# Fitting a nanobody to a Carnobacterium UPF0145 protein

The nanobody covers one face of a helix, where charged side chains surround a nonpolar patch, along with the nearby N-terminus of its target, the UPF0145 protein SAMN05878443_0953 from Carnobacterium. Nothing here is measured: all structures and effects on binding are a model's predictions.

Target sequence: MIVTTTESIENFGISSYEGIVFGEVISGINLVKDNDAGLLNKIDERYQKYENILSDSRGVVLEEMKLKAAELGADAIVGVKMDYETLGSDNGMIIVTCSGTAVKVKTFM

Starting nanobody: EVQLVESGGGLVQAGGSLRLSCVASGIISSDALLAWYRQPPGNERDWVATIGYYRSRSADSVKGRFTVSRDNAKNTLYLQMNSLEPEDTATYYCWDWDRLIWGQGTLVTVSS

Computed backbone of the complex, before any changes:
Amino acid sequence: MIVTTTESIENFGISSYEGIVFGEVISGINLVKDNDAGLLNKIDERYQKYENILSDSRGVVLEEMKLKAAELGADAIVGVKMDYETLGSDNGMIIVTCSGTAVKVKTFM
Amino acid sequence: EVQLVESGGGLVQAGGSLRLSCVASGIISSDALLAWYRQPPGNERDWVATIGYYRSRSADSVKGRFTVSRDNAKNTLYLQMNSLEPEDTATYYCWDWDRLIWGQGTLVTVSS
């Protein structure tokens, strides 16, 4: 399944519009407060944990969007947009959302 | 190059269970979308279920009765079918959304 941020797919025409599809996930990013003495010694591991949460969150929302598009009988998603927001009074959560237009495509050939 | 081979189909009485398998001849990426479809006799191919790395979705007609799963170490997709009804009679196909390939199908016949 082709998934793109562009409104069109090179060498393909849109044959039908199946609907708007979404993906969203809320993940905890409350980093355990390390003891002050330990924080600096583990900063690379802490960044890696943040990057993993973000990477997994993107994977989940993109997959959910593709699952919904497949259910609609689409073979591509165009105009994909990702959004990231912090939530909660202490910004201890992240919401990752995406949206796109599920379409059927055909080659110009 | 990669081929999908379904198995586990057969004749079963209504209310029975079957487990279908779809084995790939090569490595399937763990994040690949894999699906089950079915084609009832004389009808078009219908979506049954799709599974990704994180989640799965199923058609309303099979929810609570069918469970899709995968074993990435074995390059195998499964469909556990419980509480089978005569309307479930079809040839069942696996589909790889990334490679755009179909399996050859396995026939399931549910007798009343």

The nanobody's second binding loop, CDR2, follows the target helix from G59 to E71, helped by L33 in CDR1 and W47 in the framework. CDR3 meets target M1 and A70. Each variant makes one or more swaps in the working design, the best nanobody so far, and is compared with it.

## The helix face and its edge

Q: What does W97M do in CDR3?

A: Predicted binding is weaker, so W97 stays. Tryptophan rests against target M1 and A70 and shares a backbone hydrogen bond with M1. With methionine the nanobody cannot be placed reliably, suggesting that a flexible chain substitutes poorly for the ring.

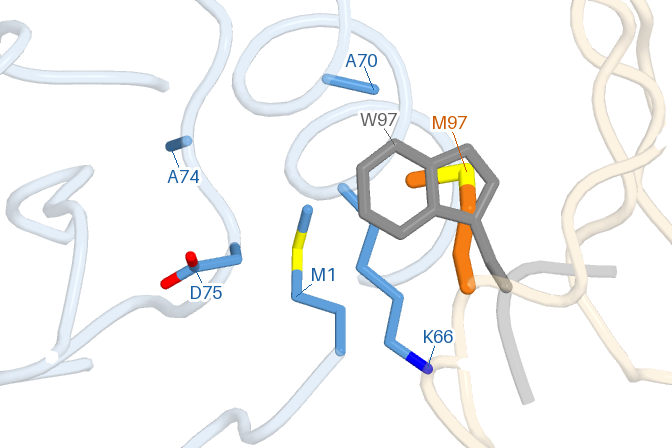
W97M near target M1, A70 and D75, with the old side chain gray, the new one orange and target residues blue. In every panel, a dashed line is a polar contact in that particular model; the text follows the consensus of the predictions, so the two can differ.

Q: How does R57F fare in CDR2?

A: It brings a large predicted loss and is dropped. Arginine lies along target L67 and K68 and forms salt bridges with E64 and E71. Phenylalanine cannot pair with those acids, which may explain why the variant's pose is uncertain.

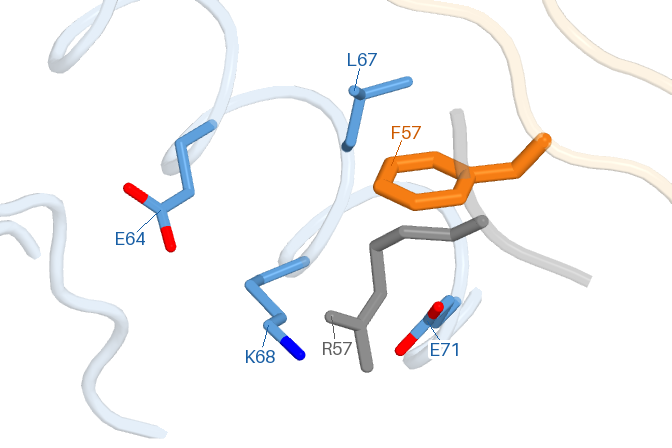
R57F beside target E64, L67, K68 and E71.

Q: What follows from G52Y, also in CDR2?

A: The variant comes out far behind in the prediction. Glycine only grazes target E63 and L67, and tyrosine yields no dependable complex. There is probably too little room for a ring, and G52 remains.

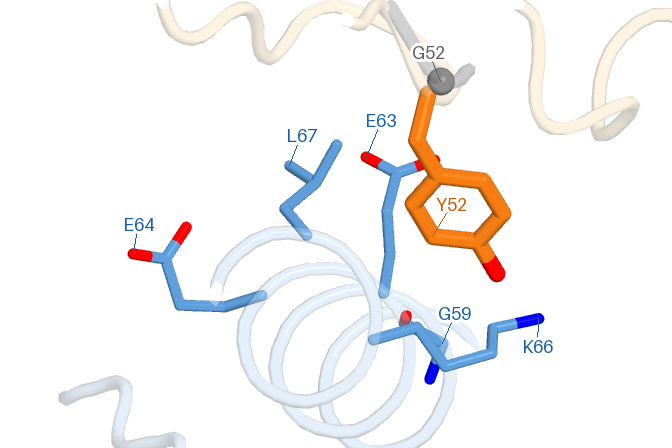
G52Y laid onto the earlier design's pose, near target E63 and L67.

Q: And L33W in CDR1?

A: This is computed to be strongly unfavorable, so L33 stays. Leucine nestles against target K66 and L67, whereas tryptophan leaves the binding position unresolved. Its bulk likely disrupts a close fit.

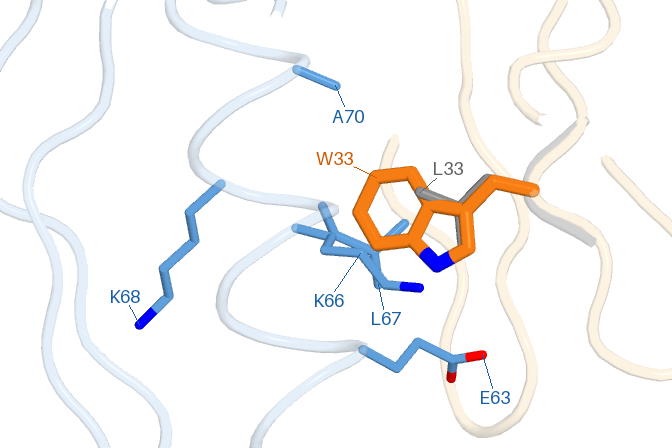
L33W laid onto the earlier design's pose, near target K66, L67 and A70.

## CDR3 and the target's N-terminus

Q: What happens with W97F?

A: It gives a predicted gain and joins the working design. Phenylalanine keeps the backbone hydrogen bond to target M1 and the packing against M1 and A70. The smaller ring may fit more comfortably, though the unchanged contacts do not explain the gain.

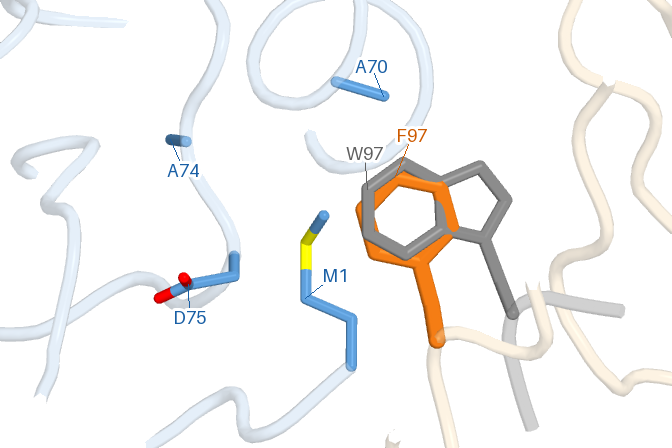
W97F beside target M1 and A70.

Q: What does L100W do further along CDR3?

A: Predicted binding is stronger, and the swap is kept. Leucine has no lasting partner, while tryptophan reaches target I2, F12, D75 and V105, plausibly burying more surface. Binder R57 also picks up a contact with target K68.

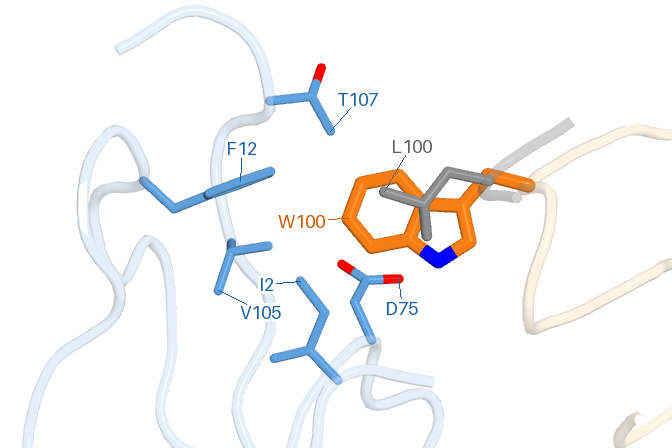
L100W among target I2, F12, D75 and V105.

Q: Does D98E in the same loop make a difference?

A: The prediction is about level, so D98 stays. Both acids hydrogen-bond to the backbone of target M1. The extra length seems tolerated, although binder R57 loses its contact with target K68.

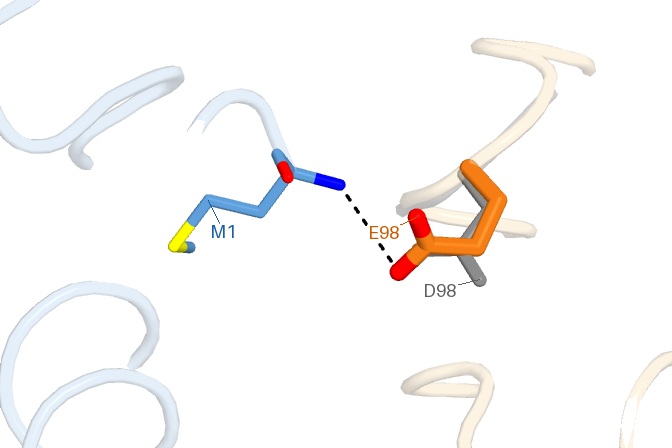
D98E beside target M1.

## CDR2 and the helix's glutamates

Q: What comes of Y53F?

A: Predicted binding hardly changes, and the swap is not adopted. Either residue hydrogen-bonds to target E63 through its backbone, so the tyrosine hydroxyl appears dispensable.

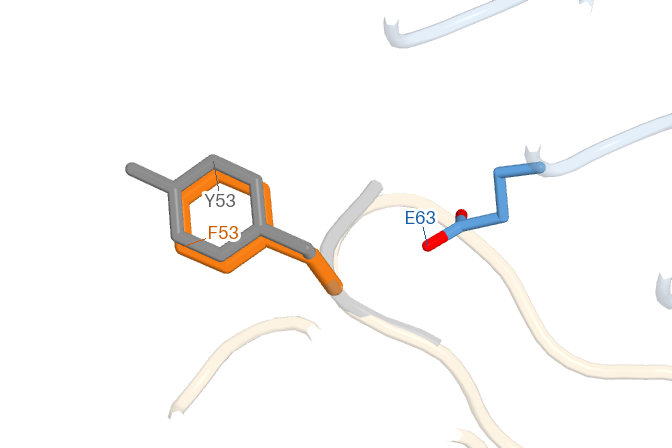
Y53F beside target E63.

Q: How does the charge reversal R55E fare?

A: It is computed to be roughly neutral and is left out. The salt bridge to target E64 goes, a contact with L67 appears, and the backbone bond to E63 persists. The changes may offset each other, or the bridge may be worth little.

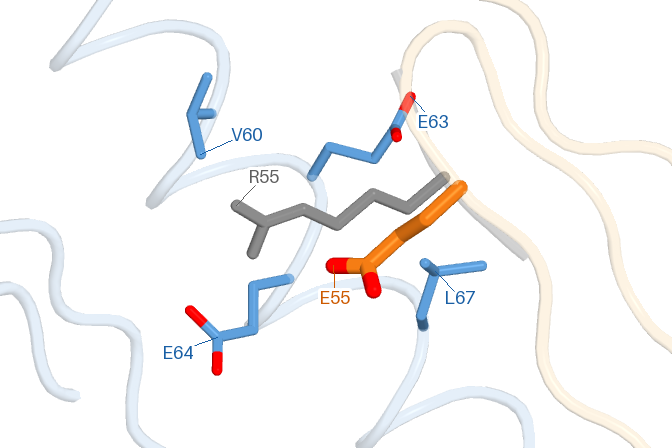
R55E near target E63, E64 and L67.

Q: What about R55G, which removes that side chain?

A: It is predicted to stabilize the complex and is carried forward. Glycine gives up the bridge to target E64 but keeps the backbone bond to E63. Perhaps a long, charged side chain costs as much to immobilize and strip of water here as it returns, or more.

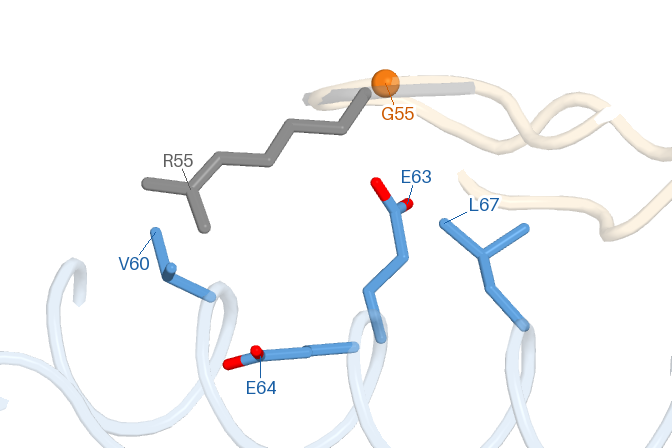
R55G near target E63, E64 and L67.

## Along the helix and onto the strands

Q: What do Y54W and R57S do together in CDR2?

A: Predicted binding is much weaker, and neither is kept. Binder Y54 covers target G59, V60 and E63, while R57 lies along L67 and K68 and pairs with E71. The variant has no trustworthy pose. The larger ring, the lost arginine or both could be responsible.

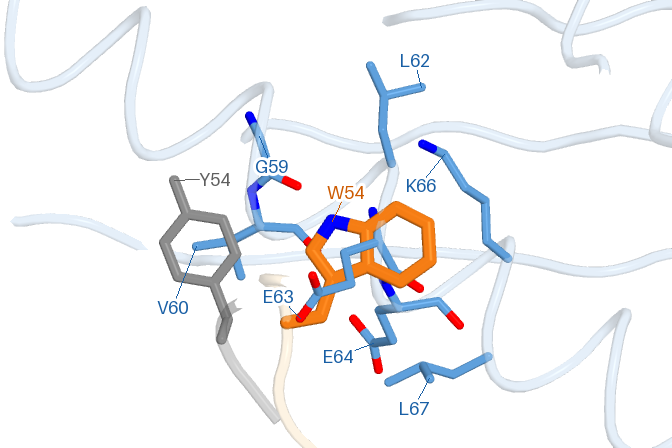
Y54W laid onto the earlier design's pose, near target G59, V60 and E63.

Q: How does Y53R in CDR2 combine with W100R in CDR3?

A: The pair comes out ahead in the prediction, and both enter the working design. Position 53 keeps its backbone bond to target E63. R100 gives up tryptophan's contacts with target I2 and V105, retains F12 and forms a salt bridge with D75, which binder F97 now touches too. The charge pairing is a plausible contributor, but neither swap is made alone.

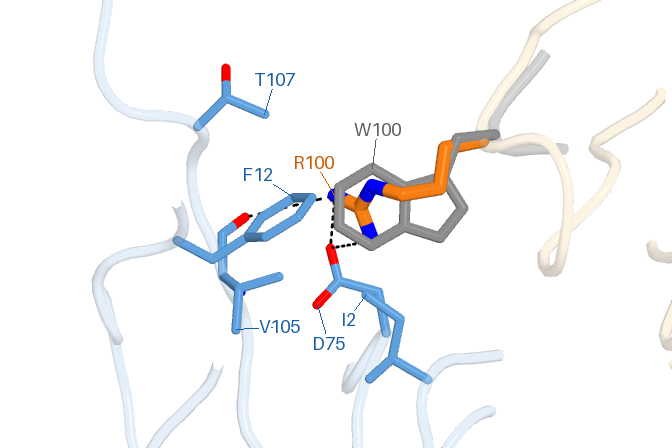
W100R among target I2, F12, D75 and V105.

Q: What about R53F with R57D, both in CDR2?

A: The predicted loss is large, and both are discarded. Binder R53's backbone bond to target E63 and R57's contacts with L67, K68 and E71 give way to an uncertain pose. Since phenylalanine is tolerated at 53 earlier, suspicion falls on placing an acid near target E71, though this variant cannot isolate it.

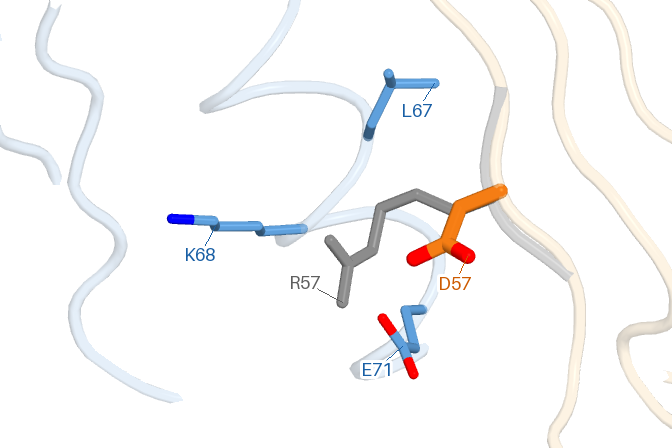
R57D laid onto the earlier design's pose, near target L67, K68 and E71.

Q: What does Y54D do by itself?

A: It is predicted to destabilize the complex, so Y54 stays. The backbone bond to target E63 survives, but the ring's packing against G59, V60 and E63 disappears. Aspartate also brings a negative charge close to E63, probably adding repulsion.

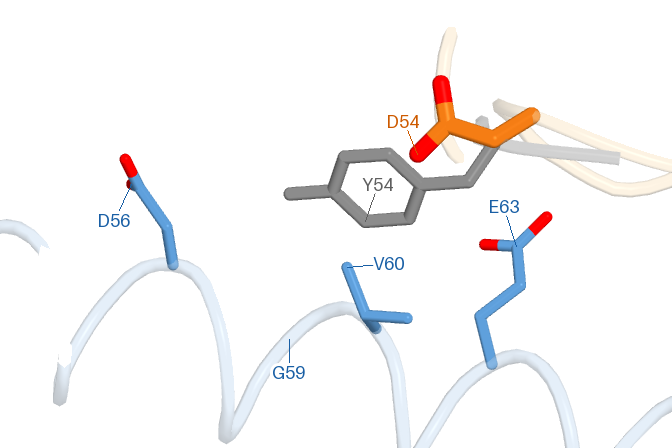
Y54D near target D56, G59, V60 and E63.

Q: What if R100L restores the starting residue in CDR3?

A: The variant falls behind in the prediction, and R100 stays. Leucine holds neither the contact with target F12 nor the bridge to D75, and binder F97 loses touch with D75. This position seems to reward side chains that reach the strands.

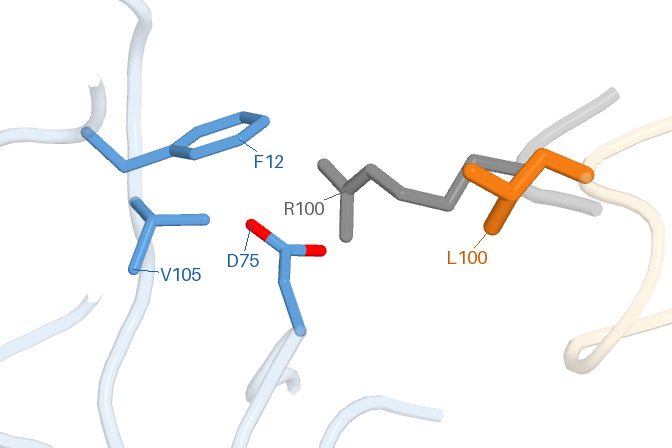
R100L near target F12, D75 and V105.

## Backbone contacts at the helix and N-terminus

Q: How does R53L fare in CDR2?

A: Predicted binding is about the same, and R53 remains. Leucine makes the same backbone bond to target E63, again suggesting that this side chain matters little.

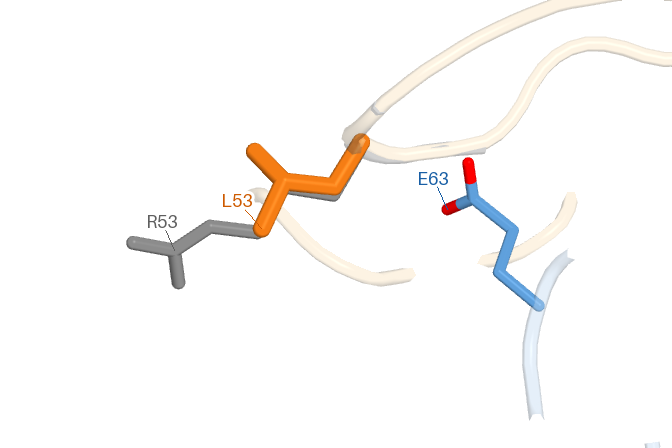
R53L beside target E63.

Q: What follows from D98F in CDR3?

A: It is computed to be highly unfavorable and is dropped. Aspartate hydrogen-bonds to the backbone of target M1, whereas phenylalanine leaves the nanobody without a reliable placement. Its ring cannot accept that bond as both acids do, which may account for the loss.

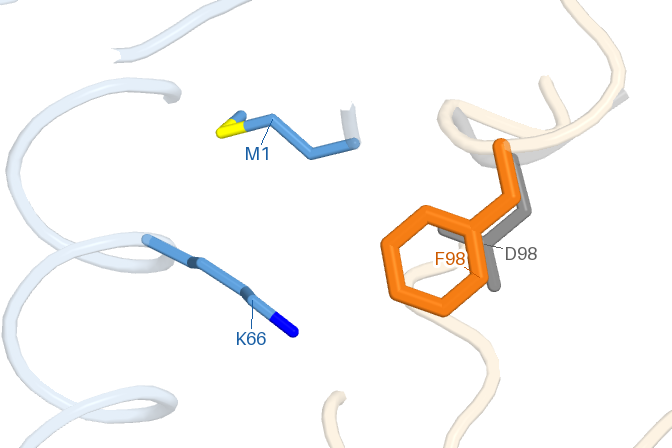
D98F laid onto the earlier design's pose, near target M1 and K66.

Q: And G55N in CDR2?

A: The prediction barely moves, so G55 stays. Asparagine preserves the backbone bond to target E63. Glycine is apparently not essential, as a compact, uncharged side chain serves about equally well.

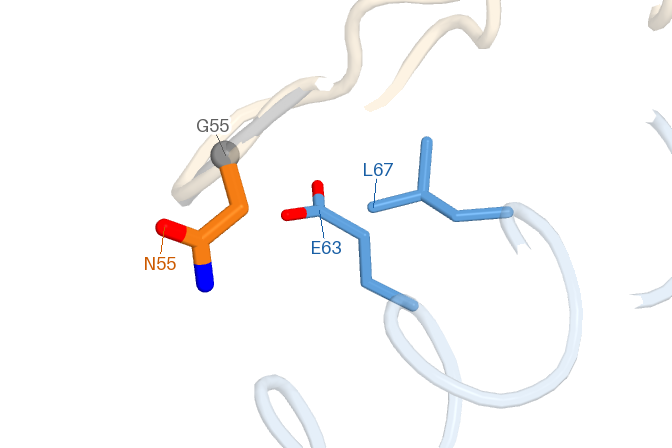
G55N near target E63 and L67.

Q: What does F97M do in CDR3?

A: Predicted binding is far weaker, and F97 is retained. Methionine keeps the backbone bond to target M1 and still touches M1 and A70, but loses D75. Binder L33, T50 and R100 also lose contact with target M1, A70 and F12, respectively. The ring may brace the surrounding interface.

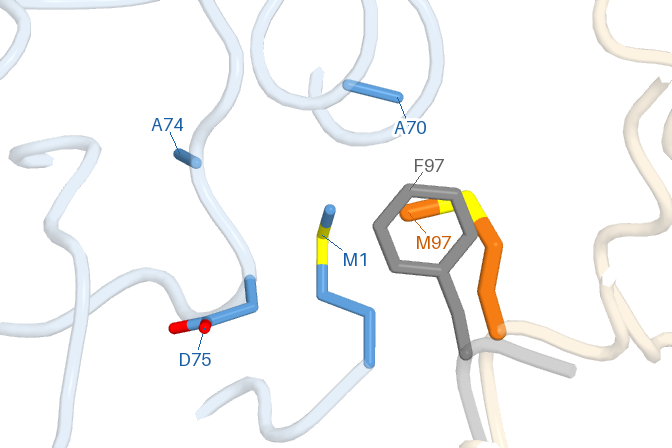
F97M near target M1, A70 and D75.

## The whole interface

The best design carries Y53R, R55G, W97F and L100R. It comes out far ahead of the start in the prediction, with a confidently modelled interface.

Final nanobody: EVQLVESGGGLVQAGGSLRLSCVASGIISSDALLAWYRQPPGNERDWVATIGRYGSRSADSVKGRFTVSRDNAKNTLYLQMNSLEPEDTATYYCWDFDRRIWGQGTLVTVSS

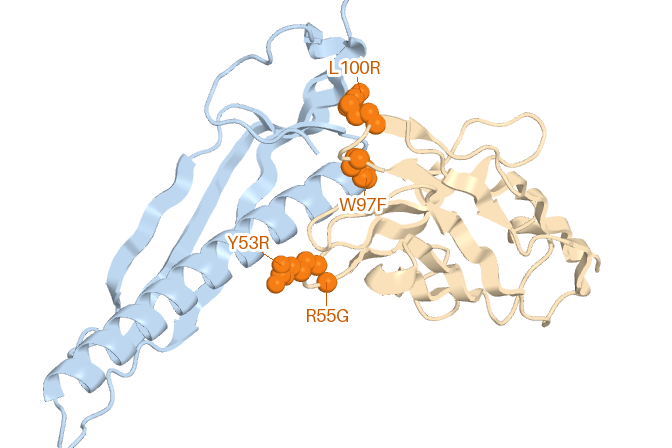
The final complex, with the target pale blue, the binder pale orange and side chains that differ from the start as orange spheres.

Along the target helix, the predictions favor a binder with leucine at 33, glycine at 52, tyrosine at 54 and arginine at 57, which combines packing with a salt bridge to target E71. Binder positions 53 and 55 hold target E63 through their backbones: 53 accepts varied side chains, while 55 does best small and uncharged.

In CDR3, they favor phenylalanine at 97, an acid at 98 to bond with the backbone of target M1, and a residue at 100 that reaches target F12 and D75, with arginine in the best design.

They argue against bulky rings at binder positions 33, 52 and 98, an acid at 54, giving up arginine at 57, methionine at 97 and leucine at 100.